The starting design was a nanobody set against a DUF3168 domain-containing protein from Phocaeicola, of which the sequence here may be a single domain.

Target: MSLFISKHIISSIQSNKAVTEAVGNRIYPVVIPVGAPEYPFINFTSSLDGPDETKDGSCADNVSTTLVVVSKTYEVAVNTANEVRYSIEGKTARYDKFEVIDSSFLSCIEDYLVDIDAFTITLSFNFKTIDL

Starting nanobody: QVQLVETGGGLVQPGGSLRLSCTASGFSSSNILLTWYRQAPGKQRELVAVIAAANGAKNYTDSVRGRFTISRDNTKNMVYLQMNSLKPEDTAVYYCNVWLSKSWGQGTQVTVSS

Here is the predicted structure of the unmutated complex.
């Protein structure tokens, strides 16, 4: 389930040139780079929050995603995060084993992490999915 | 609130082993990365290991890869760092945490010296 949503997330943001010009291929599902990573990068994690009420063959799942843009500069962090938001918000897509029927942006939190000397922009999304 | 208690540090000779333990509570169990950091005297705190609570995926900084193992015991809300083949440069205060958290425990001192 979370693996399937990572397809939607990665394809959505990799289709945006502004995102790929900033982060390249540095989009890390689940775990983060450790040591001296190249900046900027994106990390995201997802969880299934339980379905809407179950019906025979019609239950939609809610998937929460926390996506973090990490950058040494505030301007790059904010610009990249804005592009990520617009690449995902409102997007629907059909894949082999599932369909994303809603992609919602929920919140944005800006921060600075002294321990890694970097700005973070944390985006929260909800996706509604159905199995095919 | 995230609450963190580290134990298991001590003095050990080069080549020795220690297992650090961490009780981590006060967080949602979904979408979190459990972490170990260390801070040597006069240096910034550095991230050395991470484990995803959801599926156990792990990562390490290069200087400890192959020597350290992060693990989790879901039944006891415990996070561990098994440290083997210890070197003097591993001497530091070790902290566990949740990634992006700003709350810190007291840490546990690891000293590797002959």
């Amino acid at each position: 389930m979370s693996l399937f949503i990572s397809k939607h997330i990665i394809s959505s943001i990799q289709s945006n040139k502004a995102v790929t010009e900033a982060v390249g291929n540095r989009i890390y599902p689940v775990v983060i780079p450790v040591g001296a990573p190249e900046y900027p990068f994106i990390n995201f994690t997802s969880s299934l929050d339980g379905p809407d009420e179950t019906k025979d063959g019609s239950c939609a799942d809610n998937v929460s995603t926390t996506l973090v843009v990490v950058s040494k500069t505030y301007e790059v962090a904010v610009n990249t995060a804005n592009e990520v938001r617009y690449s995902i918000e409102g997007k629907t897509a059909r894949y082999d084993k599932f369909e994303v029927i809603d992609s919602s942006f929920l919140s944005c939190i800006e921060d600075y992490l002294v321990d890694i000397d970097a700005f973070t922009i944390t985006l929260s999304f909800n996706f509604k999915t159905i199995d095919l | 609130q995230v609450q963190l208690v580290e134990t298991g540090g001590g003095l050990v000779q080069p080549g020795g082993s220690l297992r650090l333990s961490c009780t981590a509570s006060g967080f949602s169990s979904s979408n979190i990365l459990l972490t170990w950091y260390r801070q040597a005297p006069g240096k910034q705190r550095e991230l050395v290991a991470v484990i995803a609570a959801a599926n156990g995926a792990k990562n390490y900084t290069d200087s400890v890869r192959g020597r350290f193992t992060i693990s989790r015991d879901n039944t006891k809300n415990m996070v561990y760092l098994q440290m083997n083949s210890l070197k003097p440069e591993d001497t530091a205060v070790y902290y566990c945490n949740v990634w992006l958290s700003k709350s810190w425990g007291q840490g546990t001192q690891v000293t590797v010296s002959s």

All structures and outcomes below were computed, not measured. Residues are numbered sequentially along each chain, not by an antibody scheme.

The nanobody sat across a hydrophobic target loop and several strands. Its Leu33 (CDR1) lay against Val31 and Ile32 of that loop, while Leu47 (framework) and Val50 (CDR2) covered Ile32 and Val34. Binder Asn59 (CDR2) hydrogen-bonded to the Ile32 backbone and rested on Val34. On the strands, binder Asn31 (CDR1) hydrogen-bonded to Ser47 and the Ser46 backbone. In CDR3, Trp99 contacted the target's Ile32, Asn43 and Val68, and Lys102 formed a salt bridge with Asp111. Framework Trp104 leaned on target Asp115.

Each step made substitutions in the parent sequence, meaning the best design up to that point.

## Step 1: positions 31, 33 and 52

Changing asparagine 31 to isoleucine, leucine 33 to tryptophan and alanine 52 to serine produced looser predicted binding than the parent sequence. The variant could not be placed reliably on the target. Isoleucine has no polar side chain to offer the target's serines, and tryptophan may have crowded Val31 and Ile32, but the substitutions could not be judged separately. The parent sequence was kept.

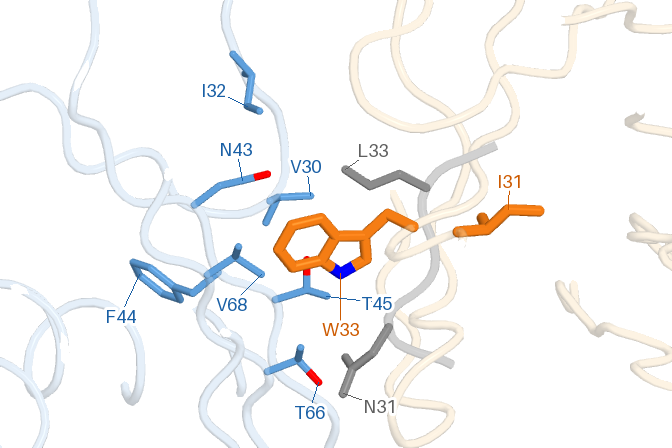
Leucine 33 to tryptophan and asparagine 31 to isoleucine near target Ile32, Asn43 and Thr45, with old side chains gray, new ones orange and target residues blue. Each close-up shows one of several predicted models, with close polar atoms joined by dashes; a bond that most other predictions lack is treated as absent in the text.

## Step 2: position 100

Leucine 100 to tyrosine, in CDR3, was predicted to be far worse and was discarded. The leucine had only grazed the target's Val68, Leu113, Thr120 and Thr122, yet with tyrosine no dependable binding arrangement emerged. The space over these strands may have been too tight for a rigid ring.

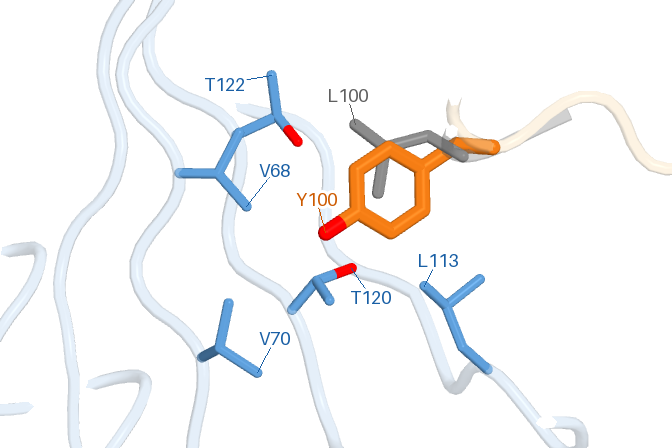
Leucine 100 to tyrosine, overlaid on the parent's pose, near target Val68, Leu113, Thr120 and Thr122.

## Step 3: positions 31, 33 and 57

The variant with asparagine 31 to aspartate, leucine 33 to methionine and alanine 57 to isoleucine was expected to bind much less tightly. Its position on the target was uncertain, and it was dropped. Aspartate removed the amide donor facing target Ser46 and Ser47, while isoleucine added bulk to CDR2 where alanine had just reached Val31. Any of the substitutions could have been responsible.

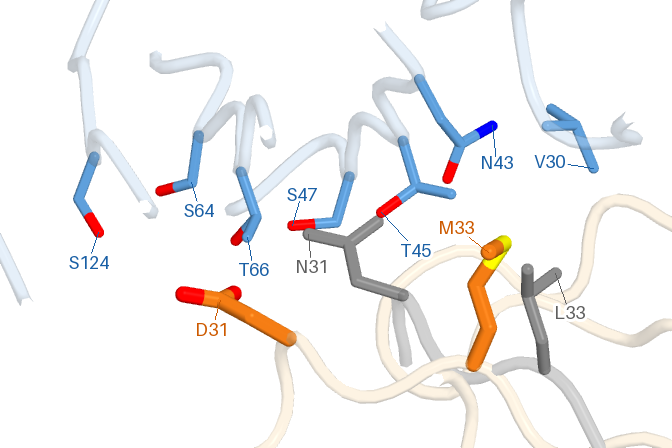
Asparagine 31 to aspartate and leucine 33 to methionine near target Val30, Asn43, Thr45 and Ser47.

## Step 4: positions 33, 57 and 58

Leucine 33 to serine, alanine 57 to proline and lysine 58 to tryptophan together gave far looser predicted binding, with no well-defined complex. Serine was probably too short to cover target Val31 and Ile32 as leucine had. The other two positions had only skimmed Val31, although proline could have distorted CDR2. None was carried forward.

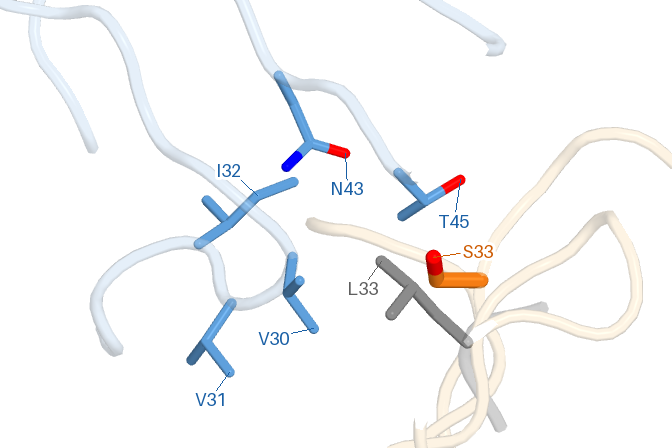
Leucine 33 to serine near target Val31, Ile32 and Asn43.

## Step 5: positions 52, 57 and 59

For alanine 52 to valine, alanine 57 to tryptophan and asparagine 59 to isoleucine, the computed verdict was much worse. No trustworthy pose was found, and the parent sequence stood. Both alanines had sat at the edge of the target's Val30–Val31 stretch, perhaps with little room to grow, and isoleucine could not reproduce the side-chain hydrogen bonding of Asn59.

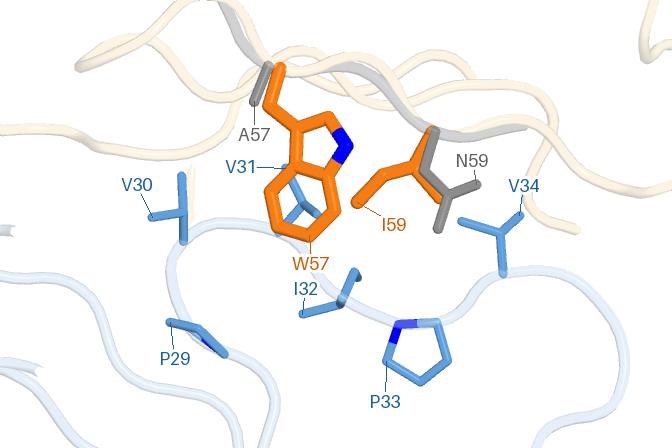
Asparagine 59 to isoleucine and alanine 57 to tryptophan, overlaid on the parent's pose, along target Pro29 to Val34.

## Step 6: position 59

The asparagine 59 to tryptophan variant was predicted to bind far less tightly, and its placement was unresolved. Made alone, this substitution showed that the position was sensitive. A compact amide could reach the backbone of target Ile32 while lying against Val34, a fit that the large indole presumably could not match. Asparagine stayed.

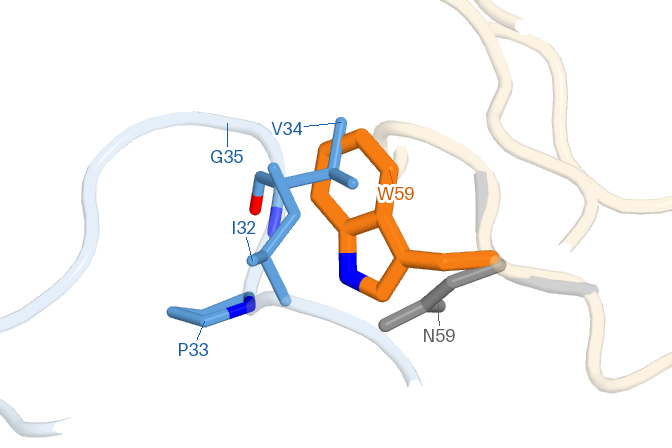
Asparagine 59 to tryptophan, overlaid on the parent's pose, beside target Ile32, Pro33 and Val34.

## Step 7: position 55

Asparagine 55 to tyrosine, in CDR2, produced much looser modelled binding than the parent sequence and was rejected. The asparagine had made only glancing contact with target Val30, and the variant had no reliable pose to inspect, so the contacts did not explain the loss.

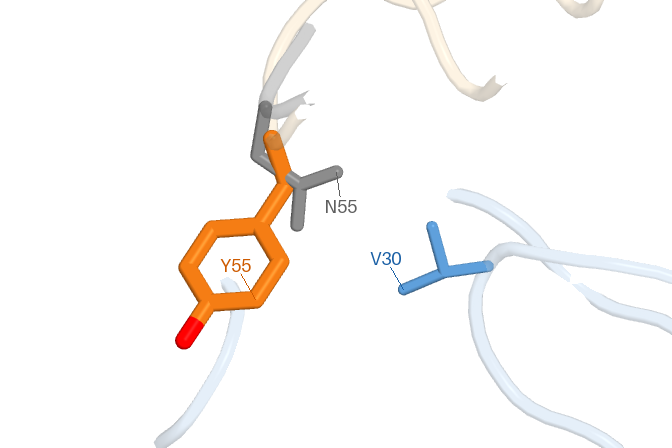
Asparagine 55 to tyrosine, overlaid on the parent's pose, near target Val30.

## Step 8: position 102

Lysine 102 to histidine, in CDR3, was predicted to be better. The salt bridge to target Asp111 gave way to a hydrogen bond and close packing against the same residue. A shorter, stiffer side chain able to do both may have suited this spot more than a flexible charge. Nearby, binder Leu100 settled onto Val68, although Asn31 lost its bond to the Ser46 backbone. This variant became the parent sequence.

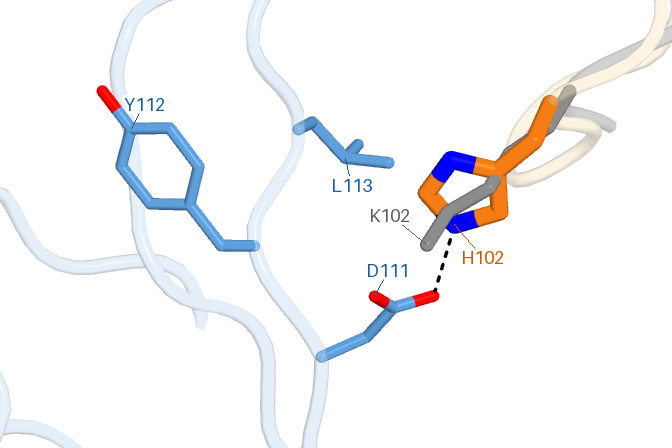
Lysine 102 to histidine beside target Asp111, Tyr112 and Leu113.

## Step 9: position 100

The leucine 100 to tyrosine variant, now with His102 present, was expected to bind much less tightly. In this parent the leucine rested on target Val68 and Thr120, whereas tyrosine again left the complex ill-defined. The repeated result suggested that the site preferred a moderate aliphatic side chain, and leucine was retained.

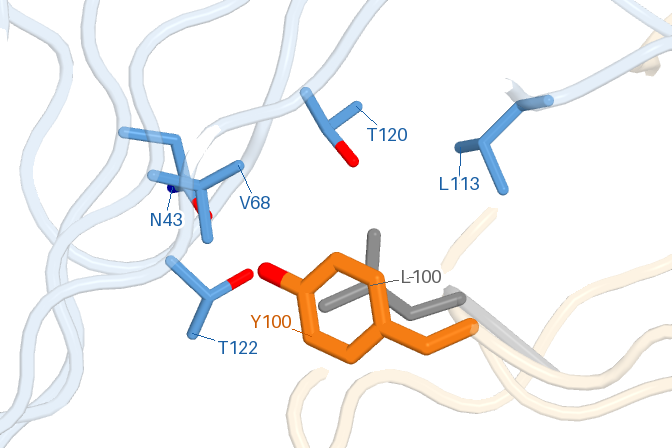
Leucine 100 to tyrosine near target Val68, Leu113, Thr120 and Thr122.

## Step 10: position 55

Asparagine 55 to isoleucine gave far looser predicted binding and no credible pose, so it was set aside. A hydrophobic side chain near target Val30 thus brought no benefit. The faint original contact offered no explanation, but the CDR2 turn may have needed a small polar residue to keep its shape.

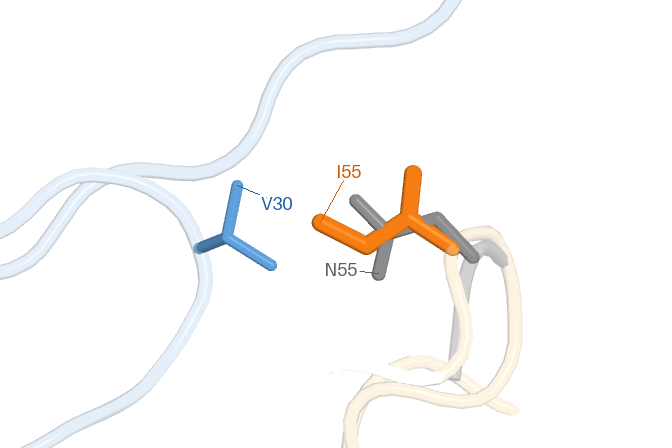
Asparagine 55 to isoleucine, overlaid on the parent's pose, near target Val30.

## Step 11: positions 33, 54 and 55

For leucine 33 to glutamine, alanine 54 to proline and asparagine 55 to serine, the computed verdict was far better. Gln33 kept leucine's packing on target Val31 and Ile32 and added hydrogen bonds to the Ile32 backbone and to Asn43. Its methylene groups and amide tip appeared well matched to a site where hydrophobic and polar groups met.

Pro54, like the alanine before it, made no lasting target contact, and Ser55 still only brushed Val30. However, binder Ala52 and Ala57 now lay against Val30 and Val31 respectively, perhaps because the turn had been reshaped. Binder Asn31 regained its bond to the Ser46 backbone and lost the one to Ser47. No substitution could take the credit alone, and all three entered the parent sequence.

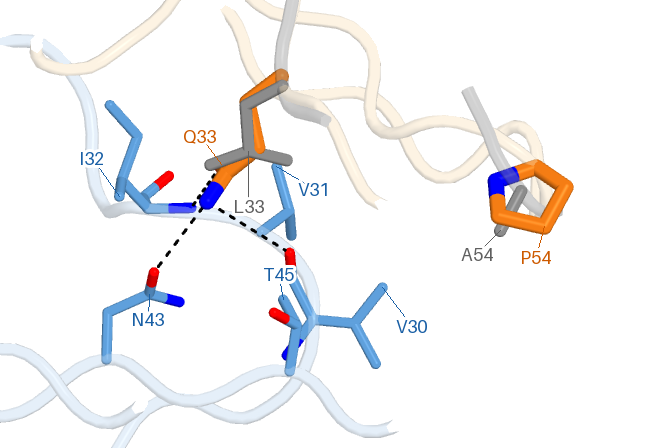
Leucine 33 to glutamine and alanine 54 to proline, with target Val30, Val31, Ile32 and Asn43.

## Step 12: positions 30, 33 and 50

The variant with serine 30 to isoleucine, glutamine 33 to glutamate and valine 50 to threonine was predicted to bind far less tightly. It could not be positioned with confidence and was discarded. Binder Ser30 had been largely clear of the target. The likelier causes were glutamate, which exchanged an amide donor for a charge beside target Ile32, and threonine, which put a hydroxyl where valine had covered Val31, Ile32 and Val34.

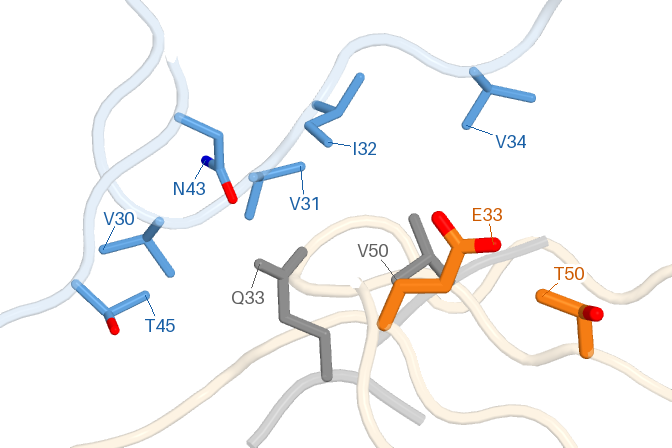
Glutamine 33 to glutamate and valine 50 to threonine near target Val31, Ile32, Val34 and Asn43.

## Step 13: positions 31, 57 and 100

Asparagine 31 to aspartate, alanine 57 to proline and leucine 100 to phenylalanine produced much looser modelled binding, without a settled pose. Each replaced a residue in contact with the target, at Ser46, Val31 and Val68 respectively. Phenylalanine may have shared tyrosine's difficulty, but this combination could not establish that. The parent sequence remained.

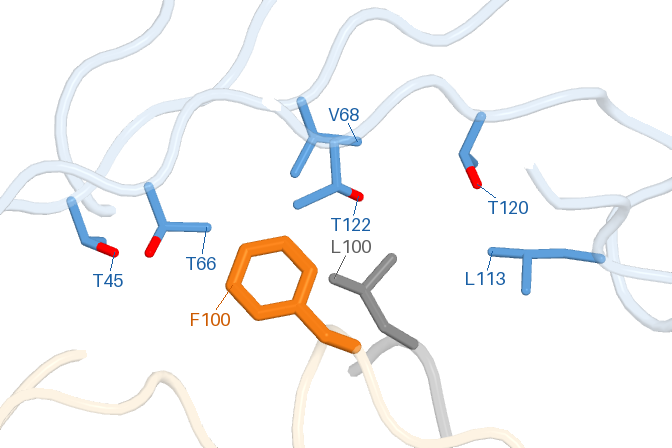
Leucine 100 to phenylalanine near target Val68, Leu113, Thr120 and Thr122.

## Step 14: positions 31, 55 and 59

Asparagine 31 to serine, serine 55 to aspartate and asparagine 59 to serine were together predicted to be far worse, and were dropped. No reliable complex was obtained. Though polar, the serines may have been too short to reach the backbone of target Ser46 and Ile32, and aspartate brought a charge close to Val30.

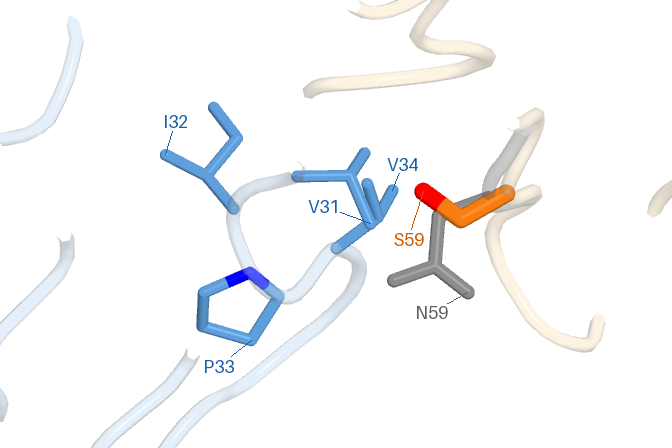
Asparagine 59 to serine, overlaid on the parent's pose, beside target Ile32, Pro33 and Val34.

## Step 15: position 28

The serine 28 to threonine variant was expected to bind about as well as the parent sequence. Neither side chain made persistent contact with the target from this CDR1 position, so the extra methyl group probably had little to affect. Serine was kept.

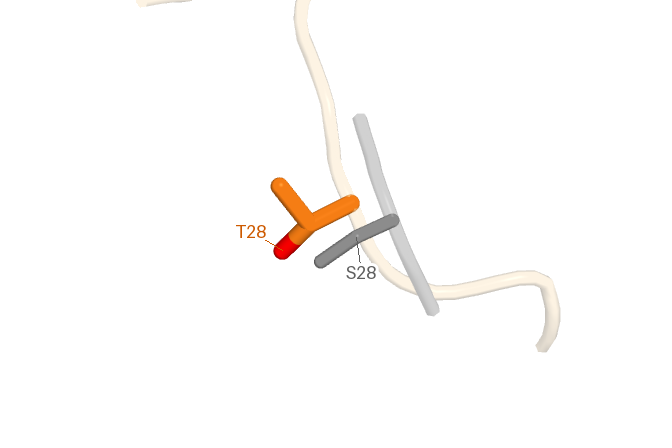
Serine 28 to threonine, with no target residue close enough to be drawn.

## Step 16: positions 30, 33 and 100

Serine 30 to proline, glutamine 33 to phenylalanine and leucine 100 to valine gave far looser predicted binding and an uncertain placement. Phenylalanine could not supply glutamine's hydrogen bonds to target Ile32 and Asn43, valine may have fallen short of Val68, and proline may have strained CDR1. Their effects could not be separated, and none was adopted.

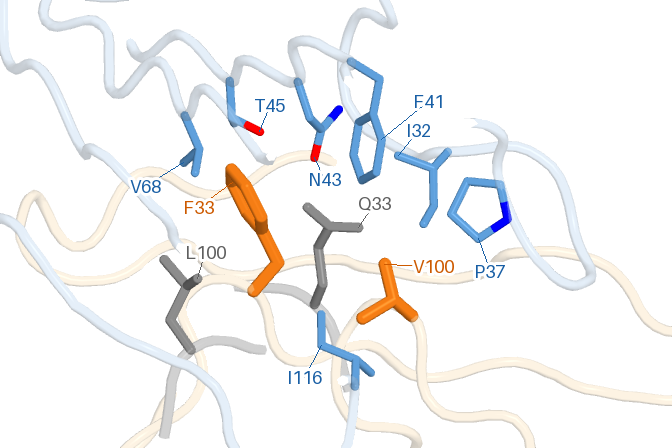
Glutamine 33 to phenylalanine and leucine 100 to valine near target Ile32, Asn43 and Val68.

## The final design

The best design came from step 11 and differed from the start by Gln33, Pro54, Ser55 and His102. Its predicted binding was far better than the starting design's, with moderate confidence in the modelled interface.

Final nanobody: QVQLVETGGGLVQPGGSLRLSCTASGFSSSNIQLTWYRQAPGKQRELVAVIAAPSGAKNYTDSVRGRFTISRDNTKNMVYLQMNSLKPEDTAVYYCNVWLSHSWGQGTQVTVSS

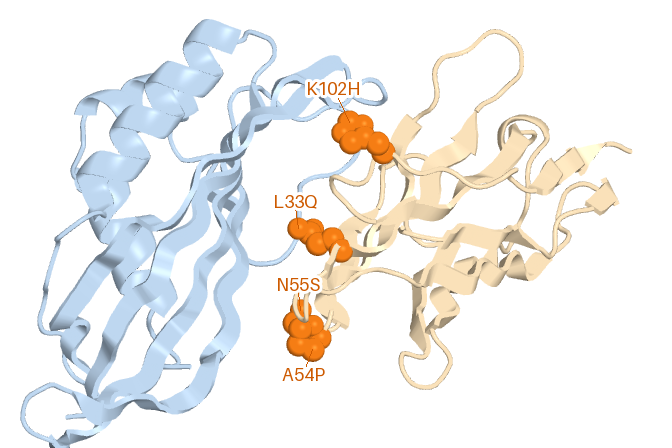
The whole final complex, with the target pale blue, the binder pale orange and side chains that differ from the start as orange spheres.

## What the target asked of a binder

The predictions favored a close hydrophobic cover over the target's Val30–Val34 loop, supplied by binder Leu47, Val50, Ala52, Ala57 and Trp99, the last also reaching Leu113 and Ile116. Around this cover they favored neutral amides that bonded to the target backbone: Asn31 at Ser46, and Gln33 and Asn59 at Ile32, with Gln33 also engaging Asn43.

Over target Val68, leucine was the preferred residue at binder position 100. At Asp111, histidine was favored over lysine at position 102. Target Asp115 was held by a salt bridge from framework Arg45 and by packing and a hydrogen bond from Trp104.

The clearest things to avoid, each tested alone, were tyrosine at 100, tryptophan at 59, and tyrosine or isoleucine at 55, where small, neutral polar residues fared best. Acidic replacements at 31 and 33 and larger residues at 57 also appeared only in variants with weaker predicted binding, but always alongside other substitutions, so the case against them was less certain.